# Editing a minibinder against a Streptomyces protein

The target is a pyridoxamine 5'-phosphate oxidase N-terminal domain-containing protein from Streptomyces.

Target sequence: MIPEVVARSPYVSLVTYRGNGTPVATPVWAVAEGAELLVWTRDDSWKVKRLRNDARVTVTPCDVRGRIAEGARTVEGTGRLLEGADGLGRVRKAMARKYGLRFRLMDSVGALVRGGKRPHVGISVTL

Starting binder sequence: SKEEMKRATAAIEILGKIMVKEAVKNGGKDIPFTEESEKAFIDSFITDYYYLLIKEDEDDEEDQ

Computed backbone of the complex, before any changes:
């Protein structure tokens, strides 16, 4: 179950872990879909590489810079990659629903800068 | 990277204007359409792109 304060937040701080256990926090867009929290990010990012080695994550509402307000709710969970046309298609639909024009622009700019390829992957977080 | 961010900024300034125009045409009446609001939208989007997609690369090289 995704807490409402997490589902409503425009940004969440996603913590993934280095091989030595060190937490690394990055701000991401996130969309609740049923019992899953969907994240859309670059397929070549370090958070994706970390997630391939360690599925543990935490999620906390934040601002665009990743700053967390006092008393913000942190939830623990596991993340799995949503790859391929079907997985990414699911995530893109969810992102378009929540973020609208901002998502469409972000997706198009990323593709243009990366030579026309869609260099993104989805992450599904279950708590 | 600085080079990716430069290309992204240029693309955002061009595509952002096009997409704001399309949002207005498609019933985006809740979005104020002024030169100031267009600039604010584009600037906030550049901020989003940097923090969500670029900044991580700069920080993660510290692992080495």
């Amino acid at each position: 179950m995704i807490p409402e304060v997490v589902a409503r937040s425009p940004y969440v701080s996603l913590v993934t872990y280095r091989g030595n256990g060190t937490p690394v926090a990055t701000p991401v867009w996130a969309v609740a879909e049923g019992a899953e929290l969907l994240v859309w990010t670059r397929d070549d990012s370090w958070k994706v590489k970390r997630l391939r080695n360690d599925a543990r994550v935490t999620v906390t509402p934040c601002d665009v810079r990743g700053r967390i307000a006092e008393g913000a709710r942190t939830v623990e969970g596991t993340g799995r990659l949503l790859e391929g046309a079907d997985g990414l298609g699911r995530v893109r639909k969810a992102m378009a629903r929540k973020y609208g024009l901002r998502f469409r622009l972000m997706d198009s700019v990323g593709a243009l800068v990366r030579g026309g390829k869609r260099p993104h992957v989805g992450i599904s977080v279950t708590l | 990277s600085k080079e990716e961010m430069k290309r992204a900024t240029a693309a955002i300034e061009i595509l952002g204007k096009i997409m704001v125009k399309e949002a207005v045409k498609n019933g985006g009446k809740d979005i104020p359409f002024t030169e100031e609001s267009e600039k604010a939208f584009i600037d906030s989007f550049i901020t989003d792109y940097y923090y969500l997609l670029i900044k991580e690369d700069e920080d993660d090289e510290e692992d080495q």

All structures and outcomes described here are computed, not measured.

(1) Changing glutamate 56 to lysine in the binder is expected to leave affinity for the target intact. Glu56, in the second helix, forms salt bridges with target Lys47 and Arg50, hydrogen bonds to the target backbone at Trp46 and Lys47, and rests against target Thr26. Lysine brings a positive charge to this basic patch and finds no lasting partner. The contacts do not explain why the loss costs so little. The starting design remains the reference, meaning the best design so far, from which each mutant is made and against which it is judged.

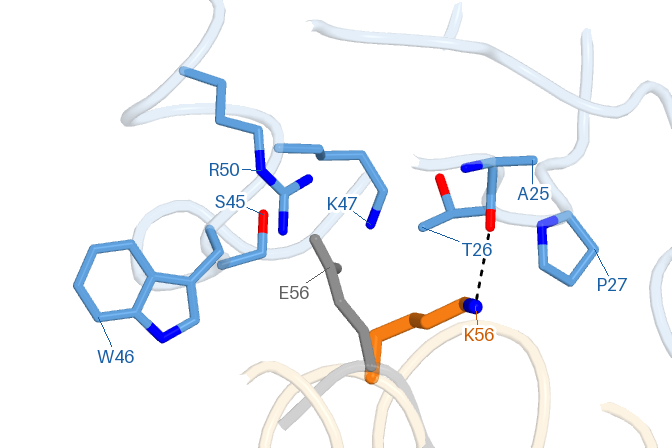
Binder glutamate 56 (old side chain, gray) to lysine (new, orange), with target residues including Thr26, Trp46, Lys47 and Arg50 (blue). The close-ups each come from a single predicted structure, whose polar contacts are dashed; the text goes by what most predictions agree on, which may be fewer bonds.

(2) Taken together, glutamate 4 to aspartate, aspartate 57 to glutamate and aspartate 63 to glutamine appear binding-neutral in the model. In the first helix, the shorter Asp4 loses the salt bridges to target Arg42 and Arg114 and the contact with target Val113. Binder position 57 trades its own bridge to Arg42 for a slight touch on target Trp46, while position 63 still only grazes target Arg18. These charge pairs seem dispensable here, and the reference is unchanged.

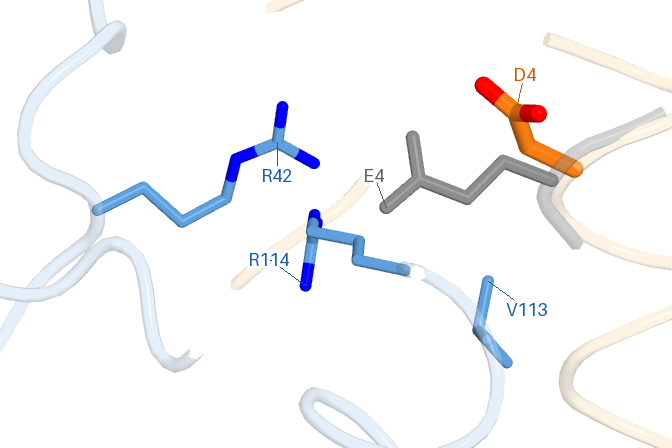
Binder glutamate 4 to aspartate, with target Arg42, Val113 and Arg114.

(3) Our calculations indicate that methionine 19 to valine is neutral toward complex formation. Met19, in the binder's first helix, lies against target Leu101, Arg104 and Leu105. Valine keeps both leucines, which may be sufficient at this hydrophobic site. Elsewhere, binder Phe41 loses target Leu101 and Arg102, while binder Leu53 gains target Trp40. The edit is not kept.

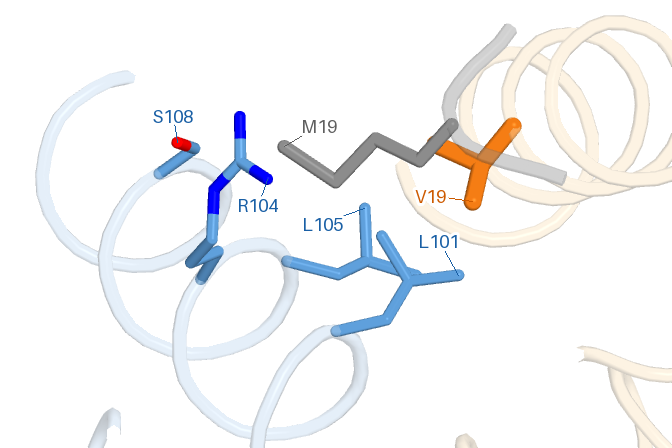
Binder methionine 19 to valine, with target Leu101, Arg104, Leu105 and Ser108.

(4) Computationally, the mutant carrying tyrosine 51 to phenylalanine binds comparably to the reference. Removing the hydroxyl from this second-helix residue removes a hydrogen bond to target Arg65, but the ring still lies against target Val64 and Arg65. The hydrogen bond therefore seems to add little. The reference retains tyrosine.

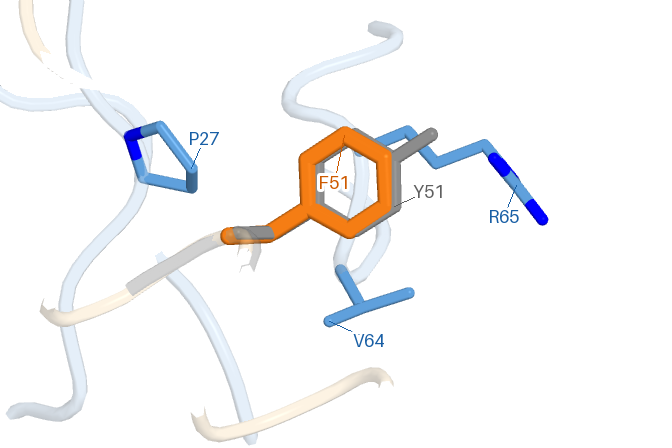
Binder tyrosine 51 to phenylalanine, with target Pro27, Val64 and Arg65.

(5) Combining glutamate 4 to arginine, phenylalanine 41 to asparagine, phenylalanine 45 to tyrosine and leucine 52 to tyrosine is expected to lower affinity for the target. The mutant cannot be placed reliably, so its contacts are unknown. In the reference, binder Phe41 and Phe45 together cover target Leu101, Arg102, Leu105 and Met106, and binder Leu52 sits among target Tyr11, Pro27, Val28 and Trp29. Adding polar groups to these largely nonpolar contacts could be costly, as could placing arginine near target Arg42 and Arg114. No single edit can be blamed, and none is kept.

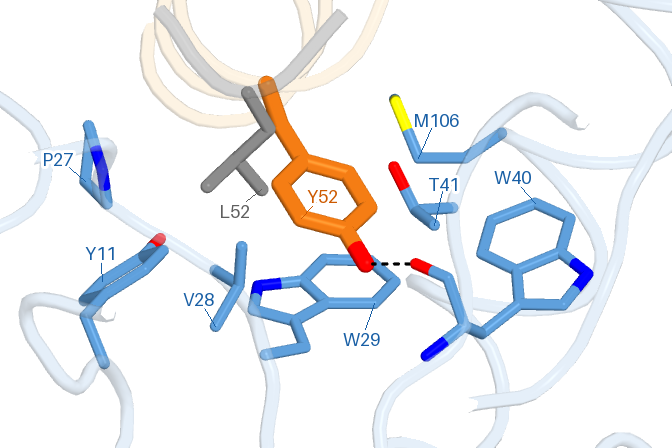
Binder leucine 52 to tyrosine, with target residues including Tyr11, Pro27, Val28 and Trp29.

(6) Taken on its own, phenylalanine 45 to methionine appears to favor binding strongly in the model. Met45, in the second helix, meets the same target residues as the ring it replaces: Arg102, Leu105 and Met106. The differences lie elsewhere. Binder Leu15 gains target Leu105 and Ser108, and binder Leu53 gains target Trp40, although binder Ser44 loses a backbone hydrogen bond to target Arg102. A flexible, unbranched side chain plausibly lets both helices settle better than a rigid ring does. This mutant becomes the reference.

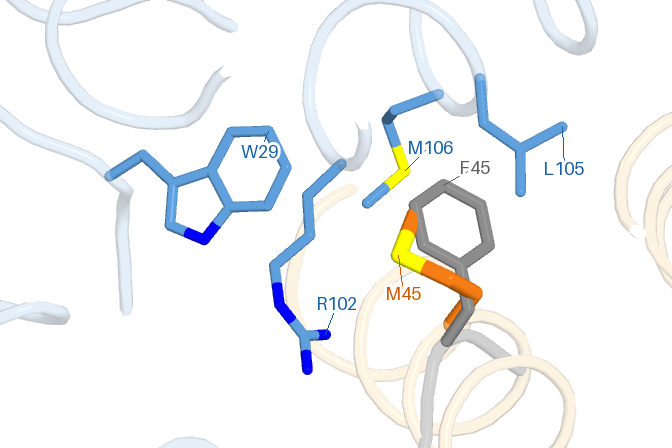
Binder phenylalanine 45 to methionine, with target Trp29, Arg102, Leu105 and Met106.

(7) Our calculations indicate that glycine 28 to glutamate favors complex formation. Gly28, in the loop between the binder's helices, has no persistent contact, whereas glutamate forms a salt bridge with target Arg104. Binder Ile31 also comes to rest on target Leu101, and binder Asp60 and Asp63 gain contacts with target Trp46. The new charge pair may help by tethering the loop to the target. The edit is carried forward.

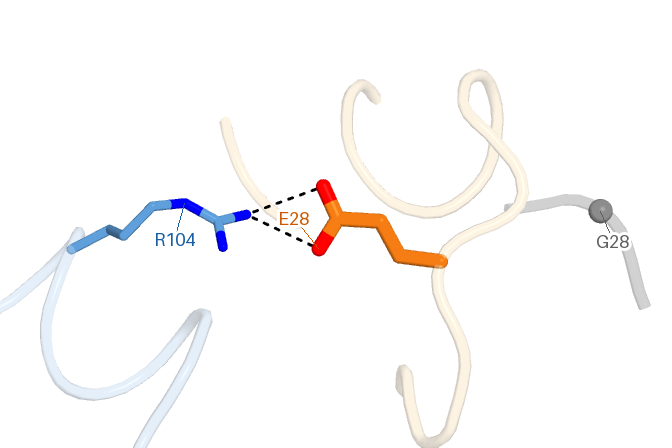
Binder glycine 28 to glutamate, with target Arg104 and the old binder laid onto the new pose.

(8) Computationally, the mutant carrying methionine 45 to valine, leucine 53 to asparagine and glutamate 56 to glycine binds comparably to the reference. All three second-helix positions lose contacts. Val45 no longer reaches target Met106, Asn53 keeps target Arg42 but loses Trp40, Thr41 and Met106, and Gly56 gives up the salt bridges to target Lys47 and Arg50. Binder Asp57 leaves target Arg42 for Ser45 and the backbone of Trp46. That shift may compensate in part, but the contacts do not fully explain the tolerance. The reference stands.

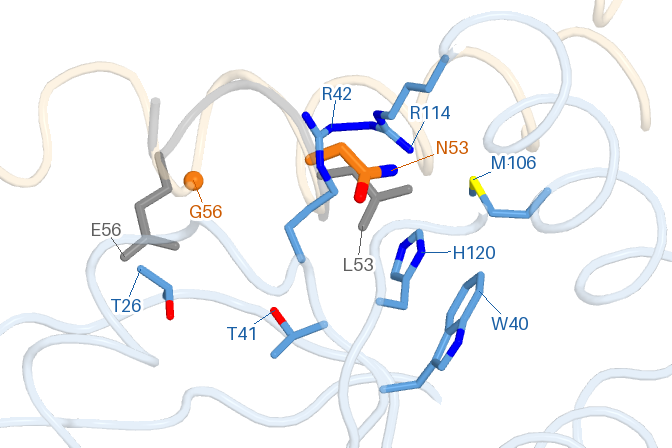
Binder leucine 53 to asparagine and glutamate 56 to glycine, with target residues including Thr26, Trp40, Arg42 and Met106.

(9) Changing phenylalanine 41 to tryptophan is expected to leave affinity for the target intact. Either ring at this second-helix position covers target Leu101, Arg102 and Leu105, so the extra bulk seems to fit without finding a new partner. Farther along, binder Asp60 loses its backbone hydrogen bond to target Trp46. Phenylalanine stays in the reference.

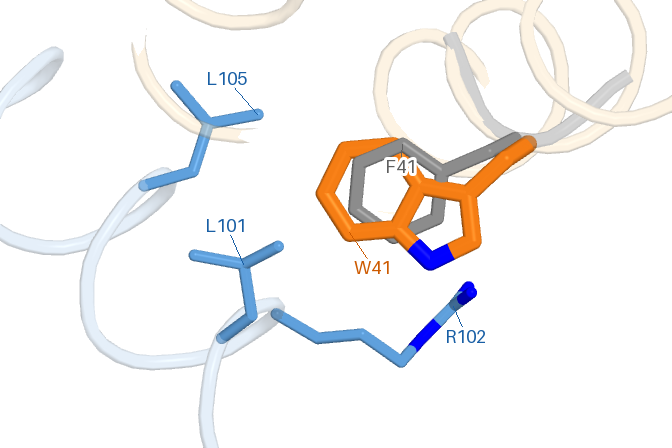
Binder phenylalanine 41 to tryptophan, with target Leu101, Arg102 and Leu105.

(10) Taken on its own, aspartate 63 to leucine appears binding-neutral in the model. Asp63, near the binder's C terminus, forms salt bridges with target Arg18 and Arg50 and leans on target Trp46. Leucine only brushes Arg18, and binder Asp60 again loses its backbone hydrogen bond to Trp46. Helix ends often fray, which could make these contacts worth little. The edit is not adopted here.

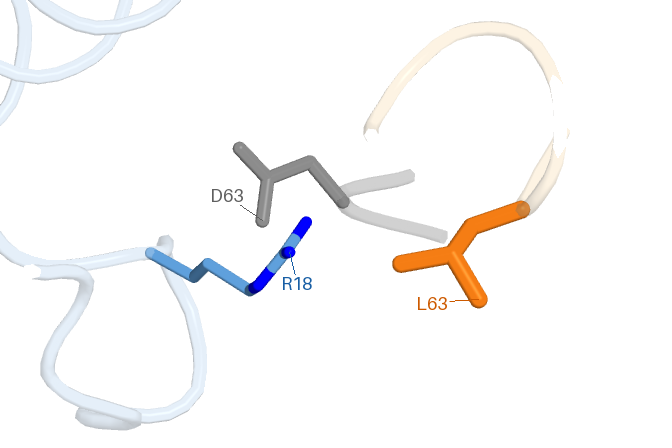
Binder aspartate 63 to leucine, with target Arg18 and the old binder laid onto the new pose.

(11) Our calculations indicate that isoleucine 31 to valine, aspartate 48 to threonine, leucine 53 to phenylalanine and aspartate 60 to glutamate together favor complex formation. In the binder's loop, Val31 preserves the contact with target Leu101. In its second helix, Thr48 gives up a salt bridge to target Arg102 but keeps the hydrogen bond to target Tyr11 and adds packing against target Trp29 and Met106. Phe53 meets target Trp40, Thr41, Arg42 and Met106 as leucine does, though without the backbone hydrogen bond to Arg42. The longer Glu60 exchanges hydrogen bonds to target Trp46 for salt bridges with target Arg18 and Arg50. Better nonpolar filling and the new charge pairs may outweigh the losses, which include binder Ser44's remaining hydrogen bond to Arg102. The credit cannot be divided, and all four edits enter the reference.

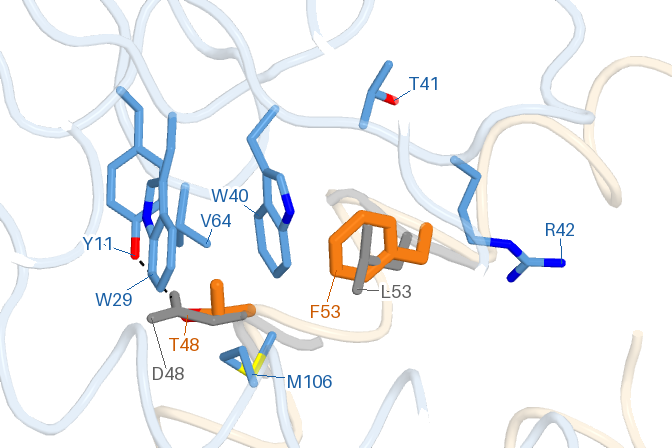
Binder leucine 53 to phenylalanine and aspartate 48 to threonine, with target residues including Tyr11, Trp29, Trp40, Arg42 and Met106.

(12) Computationally, the mutant carrying alanine 23 to tyrosine, threonine 47 to tyrosine, glutamate 60 to methionine and glutamine 64 to methionine binds unfavorably compared with the reference. Binder Met60 still touches target Trp46 but cannot form salt bridges with target Arg18 and Arg50. Binder Tyr23 keeps target Leu101 while binder Met19 and Val31 lose it, perhaps through crowding. Binder Tyr47 keeps target Val64 and adds a hydrogen bond to Arg65, but its neighbor Thr48 loses packing against target Tyr11. The terminal Met64 loses a faint contact with Trp46. Lost charge pairs and disturbed packing are both plausible causes. These edits are dropped.

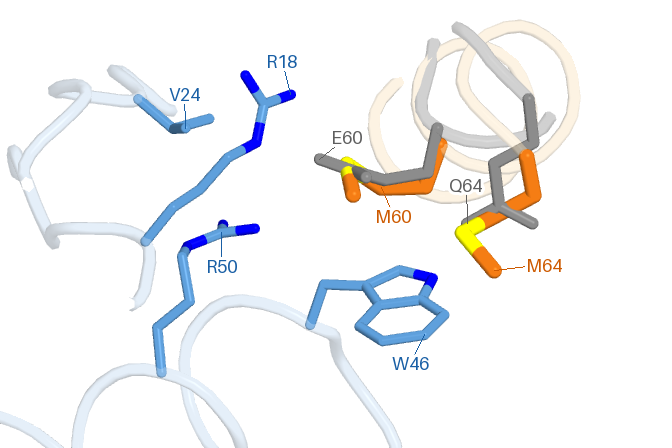
Binder glutamate 60 to methionine and glutamine 64 to methionine, with target Arg18, Val24, Trp46 and Arg50.

(13) Changing arginine 7 to lysine is expected to leave affinity for the target intact. Both side chains are long and positively charged, and both reach from the first helix to target Val113, so the exchange seems to alter little. The reference is unchanged.

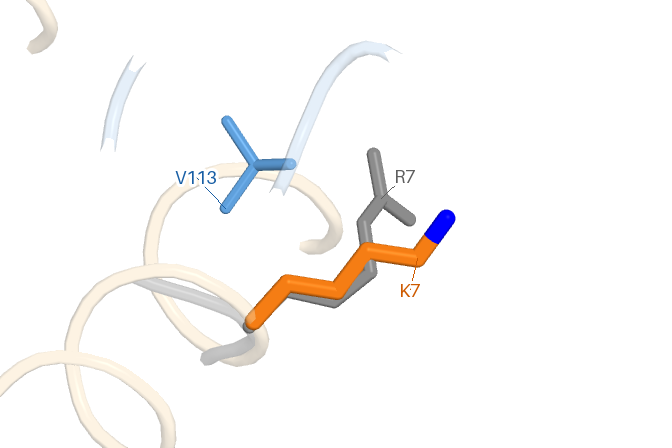
Binder arginine 7 to lysine, with target Val113.

(14) Taken together, isoleucine 12 to leucine, leucine 15 to glutamate and phenylalanine 41 to tyrosine appear binding-neutral in the model. Each binder position keeps its target partners: Val109 for position 12, Leu112 for position 15, and Leu101, Arg102 and Leu105 for position 41. Binder Met19 exchanges target Leu101 for Ser108. The largely preserved packing probably accounts for the result, and the edits are not kept.

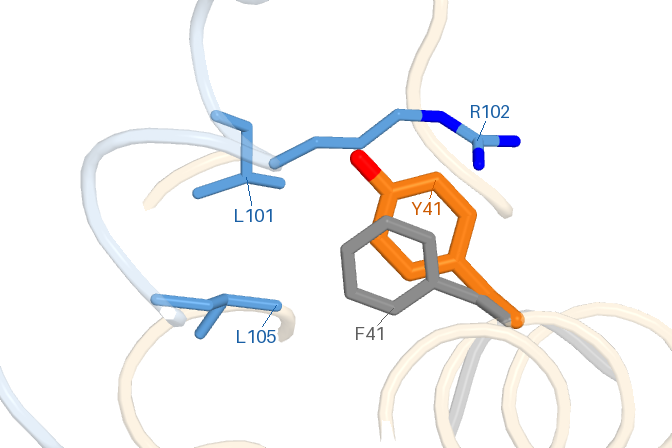
Binder phenylalanine 41 to tyrosine, with target Leu101, Arg102 and Leu105.

(15) Our calculations indicate that glycine 16 to valine, methionine 45 to phenylalanine, tyrosine 51 to glutamine and leucine 52 to valine together strongly disfavor complex formation. Binder Phe45 keeps the same partners but reverses the favorable edit of mutant 6, making it a likely contributor. The shorter Val52 retains target Tyr11 but loses Val28 and Trp29, and Gln51 loses the hydrogen bond to target Arg65. Binder Val16 presses on target Leu105, which glycine hardly reaches, and may displace the first helix, since binder Arg7 and Ala11 lose target Val113 and Val109, respectively. The individual costs are unresolved, and the reference stands.

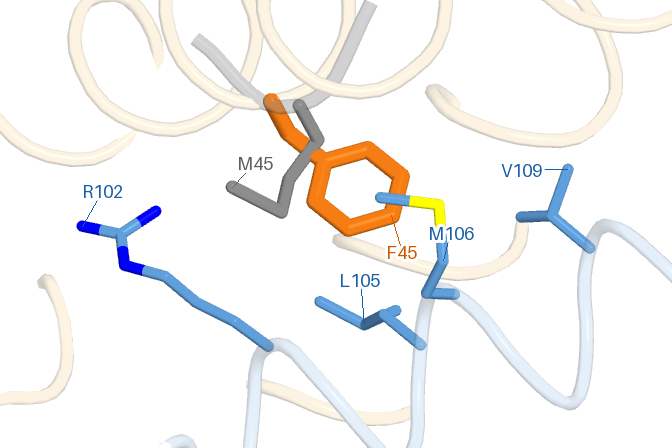
Binder methionine 45 to phenylalanine, with target Arg102, Leu105, Met106 and Val109.

(16) Computationally, the mutant carrying alanine 11 to leucine binds comparably to the reference. Ala11, in the binder's first helix, touches target Val109, and leucine extends to target Leu112 and Val113 as well. The contacts do not explain why this added hydrophobic packing brings no clear benefit. Alanine is retained.

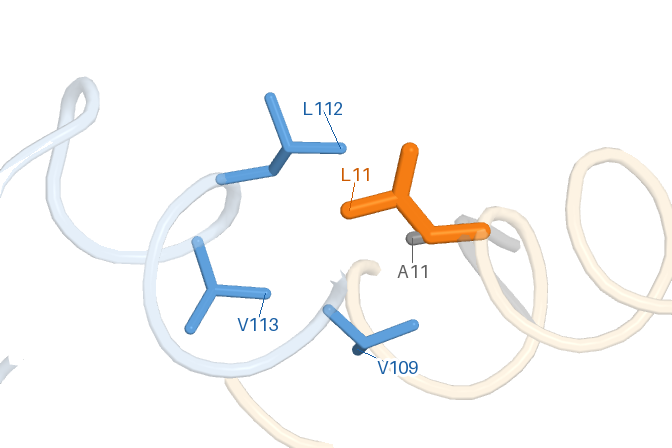
Binder alanine 11 to leucine, with target Val109, Leu112 and Val113.

(17) Combining arginine 7 to tyrosine, phenylalanine 33 to serine and aspartate 63 to leucine is expected to raise affinity for the target. Binder Tyr7 only skims target Val113, against which arginine packs. Loop position 33 has no lasting target contact before or after, and Leu63 gives up a salt bridge to target Arg18. The contacts do not explain the gain. Leu63 alone is neutral in mutant 10, on an earlier reference, which hints that the other edits or the combination matter. All three are kept.

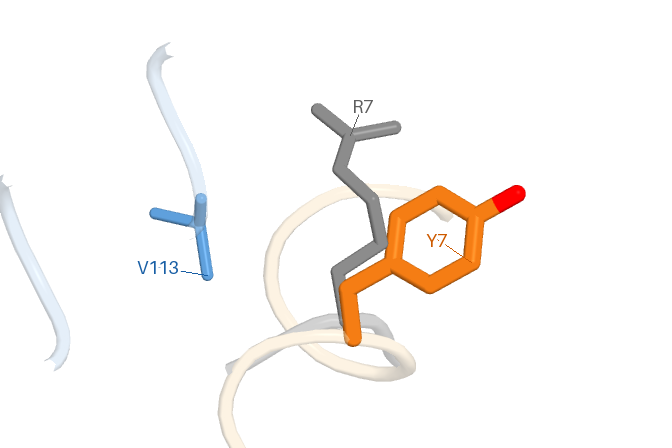
Binder arginine 7 to tyrosine, with target Val113.

Mutant 17 is the best design overall and combines the edits of mutants 6, 7, 11 and 17. It is predicted to bind far more favorably than the starting design, and its interface is modelled with confidence.

Final binder sequence: SKEEMKYATAAIEILGKIMVKEAVKNGEKDVPSTEESEKAFIDSMITTYYYLFIKEDEDEEELQ

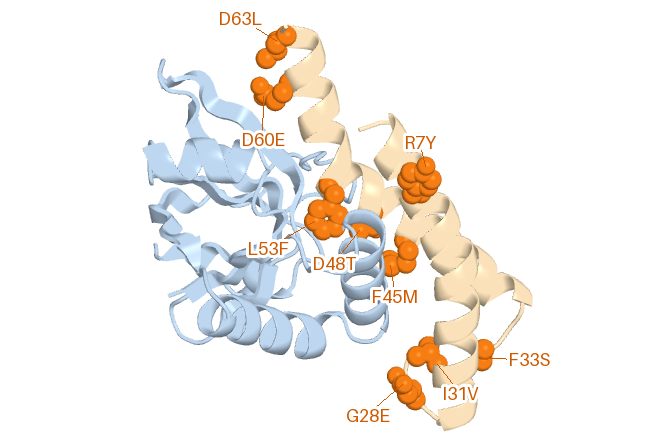
The final complex, with the target in pale blue, the binder in pale orange and the side chains that differ from the start as orange spheres.

The predictions favor a binder that covers the target's helical surface from Leu101 to Val113 with mostly nonpolar side chains. The clearest preference is for flexible methionine over phenylalanine at binder position 45, although valine is tolerated in one combination. Position 41 accepts phenylalanine, tyrosine or tryptophan, and positions 11, 12 and 19 accept the aliphatic replacements tried. Along the second helix, the favored design places Thr48 and Leu52 against target Tyr11 and Trp29, an aromatic ring at 51 against target Val64 and Arg65, and Phe53 against target Trp40 and Met106. Support for the choices at 48, 52 and 53 comes only from combined edits.

Around this core, the predictions favor glutamate at binder position 28, facing target Arg104, and probably at 60, facing target Arg18 and Arg50. Salt bridges from binder positions 4, 56, 57 and 63 appear dispensable in the mutants tried, while binder Tyr7, Ser33 and Leu63 are favored as a group for reasons that remain unclear. The predictions argue against phenylalanine at 45 and, less certainly, against combinations that make the core more polar, shorten Leu52, add bulk at 16 or 23, or remove the charge at 60.